Client: The target is an EAL domain-containing protein from Escherichia, possibly just one domain of it. Its sequence is: MEVIYIVEPIISTSTNKLIAVEVLSRFYSNEGAILSTQKVLGIFTSKMKINLLKSQLNTIIKYKYFFECHNILCSINVDYDTCLYIYGNKQIQELLINNKFIAIEISENYPDLSDEDYIISFLLTLTDNVWLDDFGNGNATMVMTPTY

The starting minibinder is: MSKEEKESEKVVKKAVAILSKMEEHEKDEEHRKAIRELKELIKKNANNKKLVVLAKEFLEKRKKAKNKEEVEQPLALFIFQVFFHFLSKKRIN

In silico complex, binder last:
């Protein structure tokens, strides 16, 4: 199985400007057929999800110049397990602190709990660019999803 | 050479020419190096159909641009799409 990262544009509807790109994973079988992203991620272990995060961050950092030069944010998608890993890993924390153009988009599958406010509040100490996909919870910047 | 390959070469040459102009105006050596790396990546993949599609979309958006910012945004998106699509491929166990 192979993975390729792609980017999708995030365009402000009020200014019609490109404001960010969202990093997405595309999975392919050994025969080259595209696989369901939801199915593949659904069977990933926590370790595999963490390795995917690290691989995405390493890819993003290679192109730091282009993000900063154009003032474009780069969002990564994280779930609860990944947030817990970030909370416990100082190297990734420092990477996010030093690279504010990287935005953190919280997965809709993130549990609704008061304990989770602590972890999300911690992520907000690393960067202002933490995005949530719900009404009114908001320490996050509202994100406009581009249409394809 | 096939018709498709000739069209692909024309599209890729146009994209590389635009990047060369961007490189000429870039004052920072690290930035110039990054543009050169992108140009080499595009040249190495000139026959790739996904690259040709991305380059055509970029050139079409650039053609419709009305101001300096609308010229730069399609370029930025093209840069990210090319880098991610062609440099991120990894095998998973």
């Amino acid at each position: 199985m192979e993975v390729i990262y792609i980017v999708e544009p995030i365009i402000s509807t009020s200014t019609n400007k490109l404001i960010a790109v969202e990093v997405l994973s595309r999975f392919y079988s050994n025969e080259g057929a595209i696989l369901s992203t939801q199915k593949v991620l659904g069977i990933f272990t926590s370790k595999m999800k963490i390795n995917l995060l690290k691989s995405q961050l390493n890819t993003i950092i290679k192109y730091k110049y282009f993000f900063e030069c154009h003032n474009i944010l780069c969002s990564i998608n994280v779930d609860y397990d990944t947030c817990l890993y970030i909370y416990g890993n100082k190297q990734i924390q420092e990477l996010l602190i030093n690279n504010k153009f990287i935005a953190i988009e919280i997965s809709e599958n993130y549990p609704d709990l008061s304990d989770e406010d602590y972890i999300i509040s911690f992520l907000l100490t690393l960067t202002d660019n933490v995005w949530l996909d719900d009404f009114g919870n908001g320490n996050a910047t509202m994100v406009m999803t581009p249409t394809y | 050479m096939s018709k498709e390959e000739k069209e692909s070469e024309k599209v890729v040459k146009k994209a590389v020419a635009i990047l060369s102009k961007m490189e000429e105006h870039e004052k920072d050596e690290e930035h110039r190096k990054a543009i050169r790396e992108l140009k080499e990546l595009i040249k190495k993949n000139a026959n790739n159909k996904k690259l040709v599609v991305l380059a055509k979309e970029f050139l079409e958006k650039r053609k419709k641009a009305k101001n300096k910012e609308e010229v730069e945004q399609p370029l930025a998106l093209f840069i990210f799409q090319v880098f991610f699509h062609f440099l991120s491929k990894k095998r998973i166990n």

Where do they meet?

Consultant: The target's site combines an aromatic helix face, including Y63, Y65, F66 and F67, with a strand running from M1 toward P9 and a loop bearing K17 and L18. The binder covers it mainly with helix 4, while helix 2 lies alongside and a short terminal strand pairs with the target's strand. All the structures and binding effects we discuss are computed, and none is measured in a laboratory.

Client: Taking that design as the parent sequence, what happens with Q73L and F80S?

Consultant: Both swaps are in helix 4. Q73 touches the target's K17 and L18 and hydrogen-bonds to the L18 backbone, while F80 rests against the target's F66, F67 and I72. The mutant is predicted to impair binding severely, and the model cannot place it reliably. Losing the hydrogen bond, the hydrophobic bulk at 80, or both could be responsible.

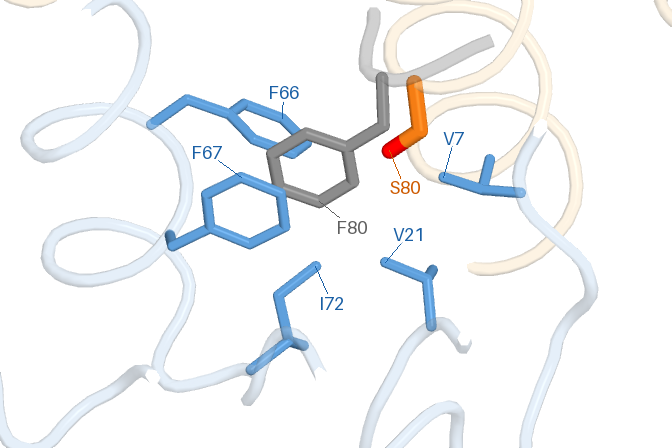
Binder swap F80S, old side chain gray and new one orange, with target V7, V21, F66, F67 and I72 in blue. Each close-up shows one of several predicted models, with close polar atoms joined by dashes; the text counts only contacts that most of the models share.

Client: What about Q73V with I92L?

Consultant: Q73 holds that same loop. I92, in the binder's strand, pairs with the target's M1 backbone and touches M1, V3 and F27. This mutant is less likely to bind, by the model. Leucine keeps the contacts of I92, and valine still touches the loop, but the hydrogen bond to L18 goes, as does binder E69's salt bridge to target K17. Those polar losses are a plausible cause, though neither swap is isolated.

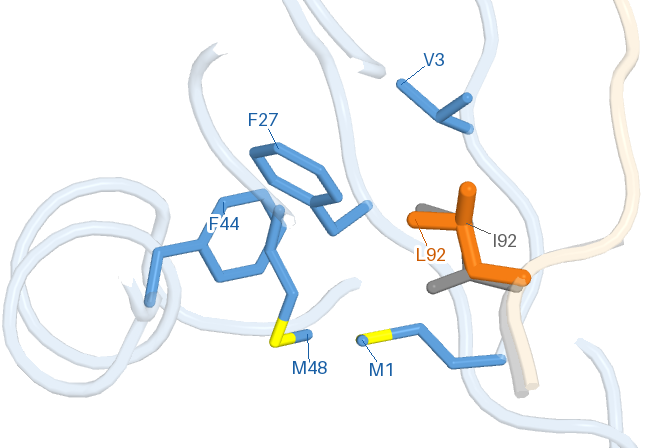
Binder swap I92L with target M1, V3, F27, F44 and M48.

Client: And F84L alone?

Consultant: F84 reaches from helix 4 into a pocket formed by the target's Y5, V7, V23, T59, I60 and F67. The swap is predicted to be very damaging. No dependable complex emerges, perhaps because leucine is too small to span the space between the target's strand and helix.

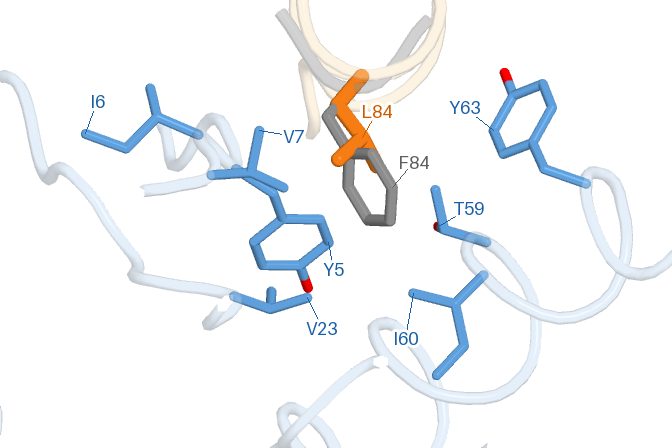
Binder swap F84L with target Y5, I6, V7, V23, T59, I60 and Y63.

Client: How do the charge reversals E26K and K89E fare together?

Consultant: Both sit in binder loops. E26 hydrogen-bonds to target Y65, and K89 forms a salt bridge with target E2 while touching I4. The pair is predicted to be highly harmful. K26 has no lasting partner, and E89 turns to target S55. Binder H85 gains a backbone bond to target Y5, and I92 trades its packing against target M1 and F27 for F44. Repulsion from E2 may shift the tail, but the lost bond to Y65 could also matter.

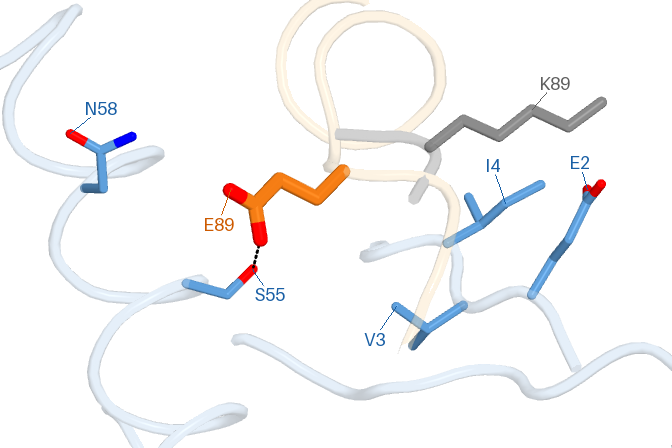
Binder swap K89E with target E2, V3, I4, S55 and N58.

Client: What does H31T do?

Consultant: H31, in helix 2, leans on the target's Y65. Threonine is predicted to improve binding greatly, so this mutant becomes the parent sequence. T31 only grazes target Y65 and F66, and those contacts don't explain the gain. A smaller residue might let the neighbouring helices settle more comfortably.

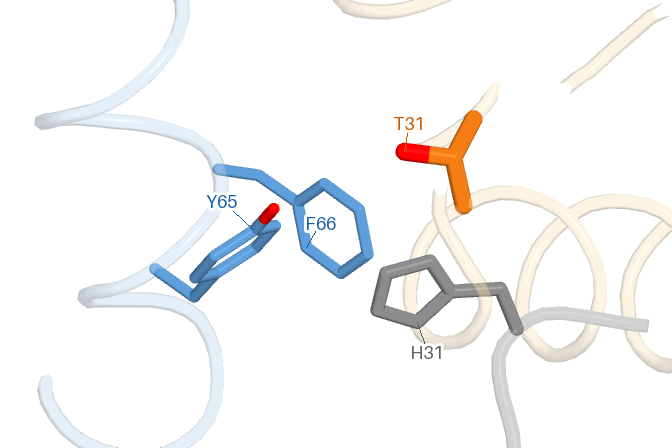
Binder swap H31T with target Y65 and F66, the earlier binder overlaid on the mutant's pose.

Client: On that background, what about L87E?

Consultant: L87, at the end of helix 4, now makes only glancing contact with target Y63. The model finds the mutant much less likely to bind. Glutamate does hydrogen-bond to Y63, but that probably fails to repay the cost of drawing a charge partly out of water.

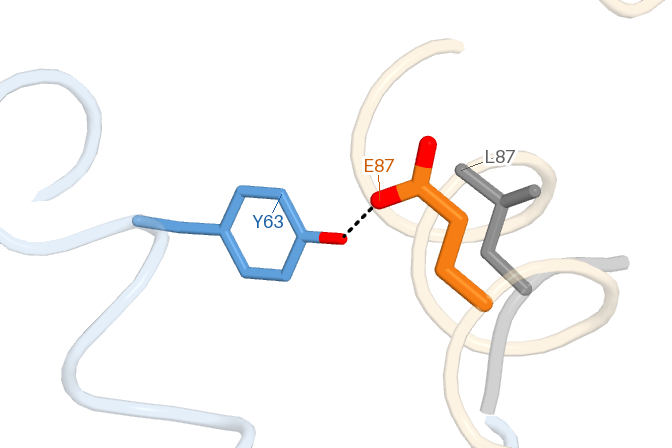
Binder swap L87E with target Y63.

Client: And L77V with S88N?

Consultant: L77, in helix 4, touches the target's P9 and L18. S88, in the following loop, sits against target Y5 and hydrogen-bonds to its backbone. These swaps are predicted to be very harmful, leaving no trustworthy binding arrangement. Asparagine may be too long for serine's bond, and valine is less suited to helices than leucine, but their shares are unclear.

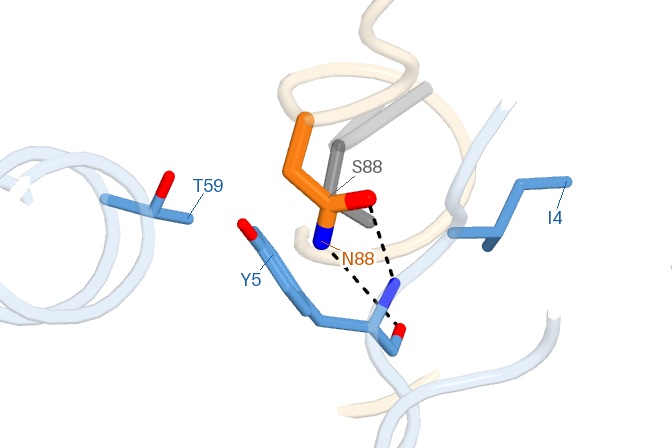
Binder swap S88N with target I4, Y5 and T59.

Client: What comes of E72L with F83L?

Consultant: In helix 4, E72 brushes target H70 and F83 lies against target Y63. Together the swaps are predicted to impair binding greatly. L72 finds no consistent partner, L83 still meets Y63, and binder E69 and K89 lose their packing against target K17 and E2, respectively. An aromatic ring may suit Y63 better, although the swap at 72 could contribute too.

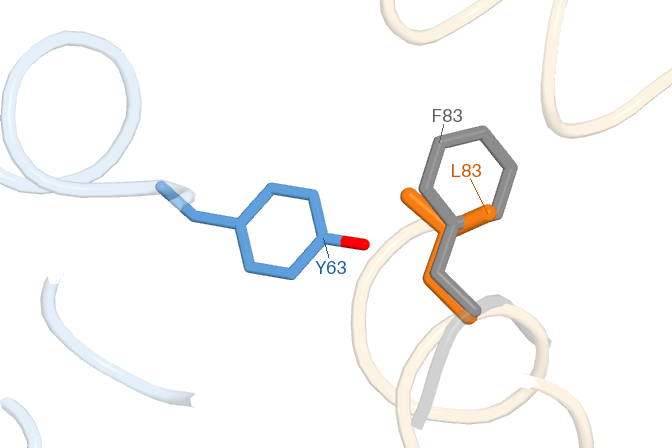
Binder swap F83L with target Y63.

Client: How about Q73S with F80L?

Consultant: Q73 touches target L18 and bonds to its backbone, and F80 contacts target F66, F67 and I72. This combination is predicted to be advantageous, and both swaps join H31T in the parent sequence. Serine preserves the hydrogen bond. Leucine keeps F66 and F67 and reaches target V21 in place of I72. Binder A76 moves from target H70 to F66, while T31 now touches and hydrogen-bonds to H70. The smaller pair seems to let the binder seat differently.

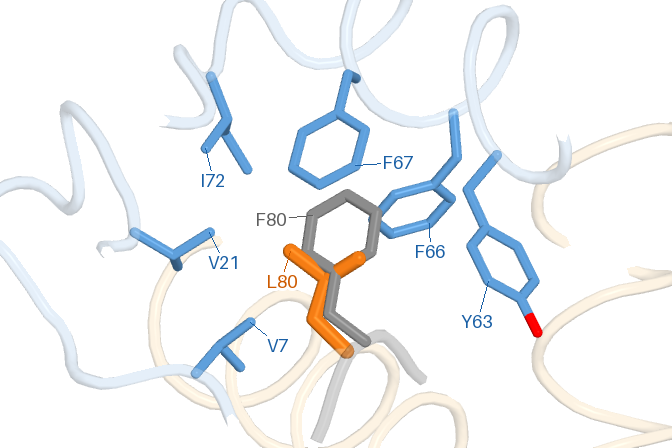
Binder swap F80L with target V7, V21, Y63, F66, F67 and I72.

Client: What is the prediction for S88F?

Consultant: S88 still nestles against target Y5, bonded to its backbone. Phenylalanine is predicted to be severely damaging. The ring meets target T59, K62 and Y63 instead, and the bond to Y5 disappears. So do binder Q81's bond to the target's V7 backbone and K89's salt bridge. A small polar residue probably keeps this stretch close to the target's strand.

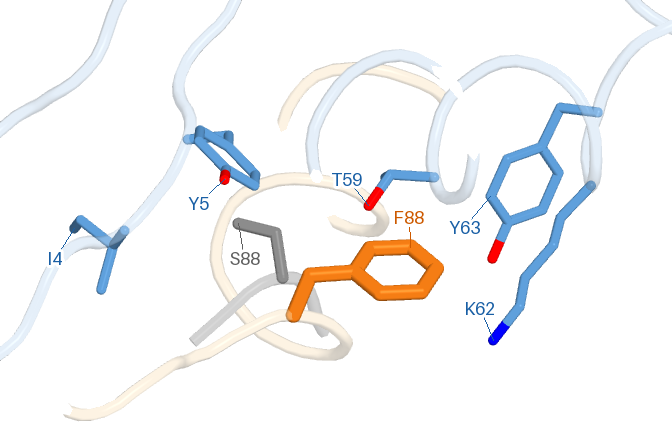
Binder swap S88F with target I4, Y5, T59, K62 and Y63.

Client: And L77K?

Consultant: L77 lies against target P9 and L18. Lysine is predicted to be tolerated, with no real gain, so the parent sequence stays. It keeps P9 and loses L18, while binder S73 picks up target K17. The position may be open enough for the charge to reach water.

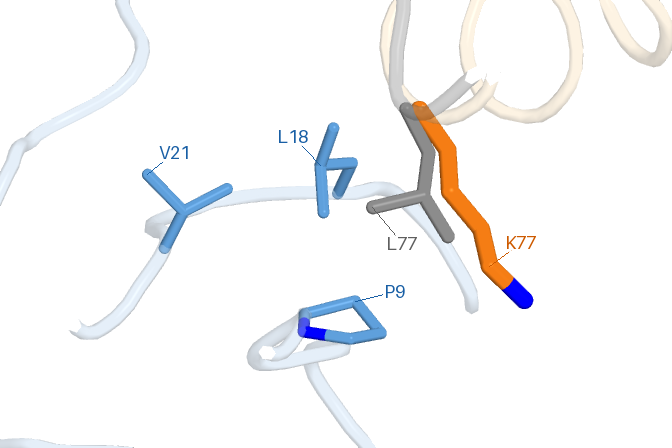
Binder swap L77K with target P9, L18 and V21.

Client: What happens with I79F?

Consultant: I79, in helix 4, rests on target F66. By the model, this mutant is far less likely to bind. The new ring still touches F66, but binder T31 loses its hold on target H70, and Q81 its bond to target V7. The extra bulk may wedge the surfaces apart.

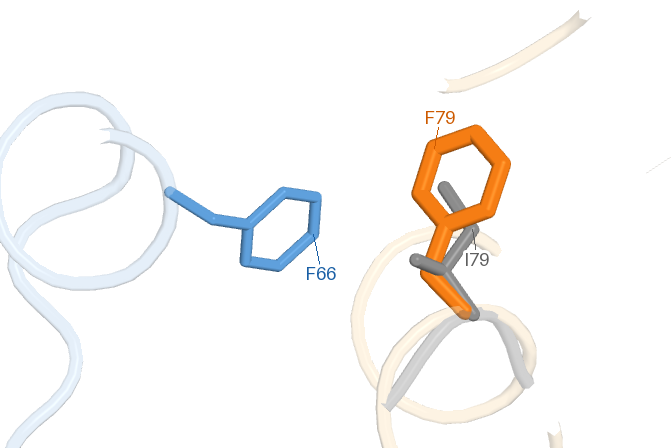
Binder swap I79F with target F66.

Client: How does L77A fare?

Consultant: This shortens the leucine that touches target P9 and L18. It is predicted to be harmless but no better, and is not carried forward. Alanine retains P9, which binder Q81 now also touches, and S73 gains target K17. A large side chain appears unnecessary here.

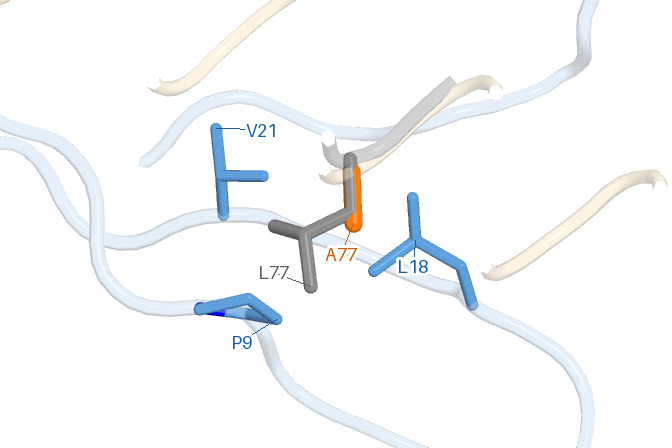
Binder swap L77A with target P9, L18 and V21.

Client: What if L80F restores the original phenylalanine?

Consultant: L80 sits among target V21, F66 and F67. Reversing that swap is predicted to impair binding sharply, with no convincing placement of the binder. Leucine therefore matters in this parent sequence. Since phenylalanine is accommodated in the earlier designs with Q73, the fit at 80 seems to depend on the residue at 73.

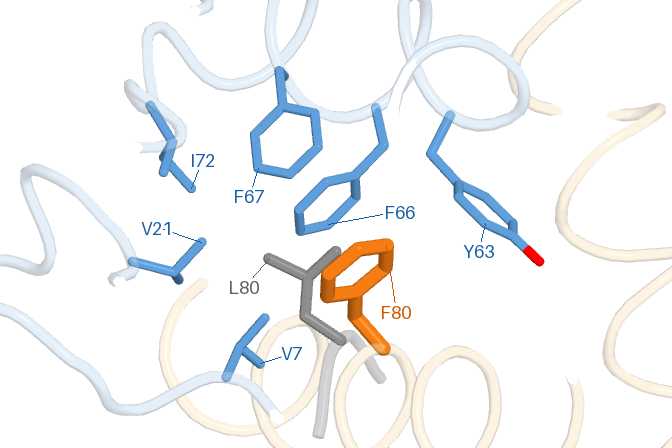
Binder swap L80F with target V7, V21, Y63, F66, F67 and I72.

Client: And E30S?

Consultant: E30, in helix 2, lies beside target Y65. Predicted binding is essentially unchanged, and the parent sequence stands. Serine touches Y65 too, suggesting that this contact needs neither glutamate's length nor its charge.

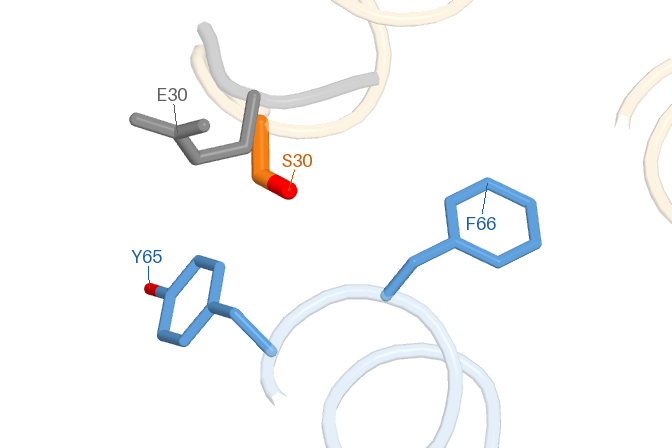
Binder swap E30S with target Y65 and F66.

Client: What about S73D with K90R?

Consultant: S73 touches target L18 and bonds to its backbone. K90, in the binder's strand, lies against target V3 and pairs with its backbone, near the like charge of target K62. The mutant is predicted to be tolerated without advantage, so neither swap is kept. Both bonds to the target's backbone survive. D73 adds a salt bridge to target K17, and R90 touches and hydrogen-bonds to target S55. Competition from water may leave these additions worth little.

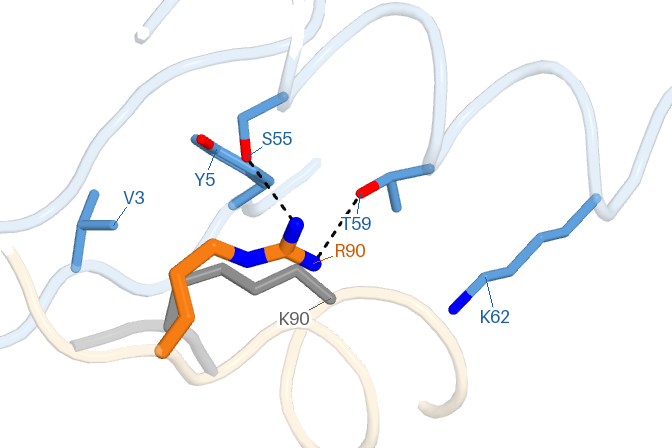
Binder swap K90R with target V3, Y5, S55, T59 and K62.

Client: What does K89S do?

Consultant: K89 touches target E2 and I4, forming a salt bridge with E2. The swap is predicted to be harmless, with no gain to carry forward. Serine hydrogen-bonds to E2 instead, so the salt bridge itself looks dispensable.

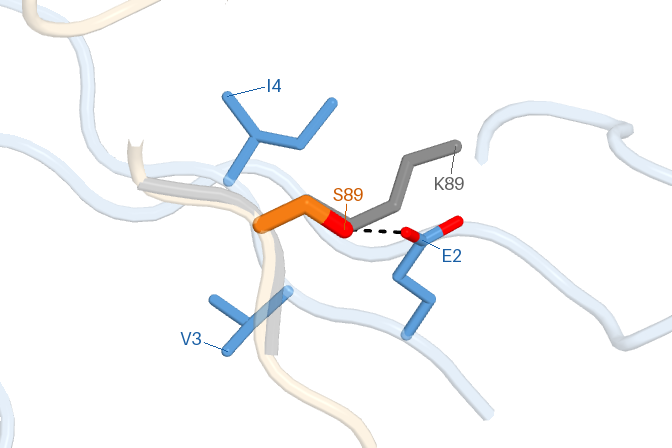
Binder swap K89S with target E2, V3 and I4.

Client: And F84V?

Consultant: F84 is now surrounded by target Y5, I6, V7, T59, I60, Y63 and F67. Valine is predicted to be very harmful, and the model settles on no reliable complex. As with leucine, a smaller aliphatic side chain probably leaves the pocket underfilled.

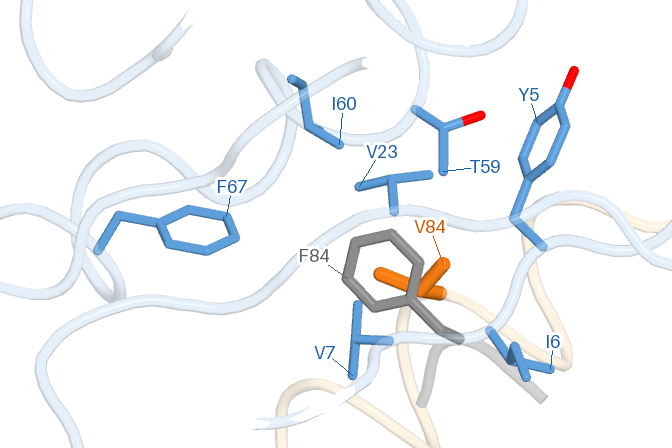
Binder swap F84V with target Y5, I6, V7, V23, T59, I60 and F67.

Client: Which design comes out best overall?

Consultant: The one carrying H31T, Q73S and F80L. It is predicted to bind far better than the starting design, with a confidently modelled interface. Its sequence is: MSKEEKESEKVVKKAVAILSKMEEHEKDEETRKAIRELKELIKKNANNKKLVVLAKEFLEKRKKAKNKEEVESPLALFILQVFFHFLSKKRIN

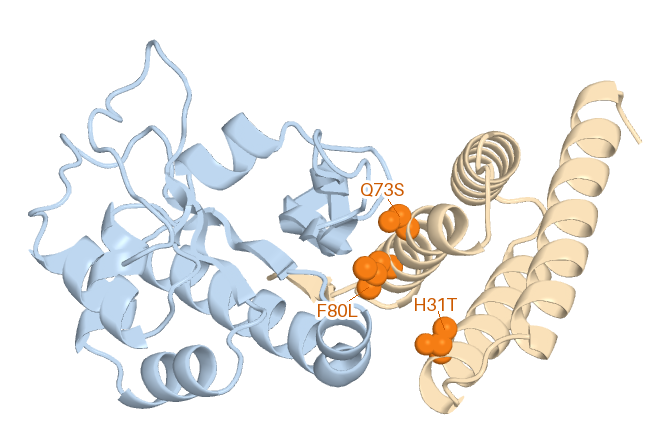
The whole final complex, target pale blue and binder pale orange, with side chains that differ from the start as orange spheres.

Client: So what does this target want from a binder?

Consultant: The predictions favor a closely fitted hydrophobic face on helix 4. That means phenylalanine at 84 to fill the pocket, isoleucine at 79 against target F66, and leucine at 80 when serine occupies 73. F83 is worth keeping against target Y63, though the evidence comes from a paired swap.

Around that core, they favor hydrogen bonds to the target's backbone: a polar residue such as serine or aspartate at 73 for L18, Q81 for V7, a small serine at 88 for Y5, and strand pairing from 90 and 92 to V3 and M1. Threonine is preferred to histidine at 31. Binder positions 30, 77, 89 and 90 allow some variety.

The predictions argue against shrinking 84, putting a bulky ring at 79 or 88, or placing a negative charge at 87, and against reversing the charges at 26 and 89 together. An extra hydrogen bond or salt bridge does not by itself bring better predicted binding.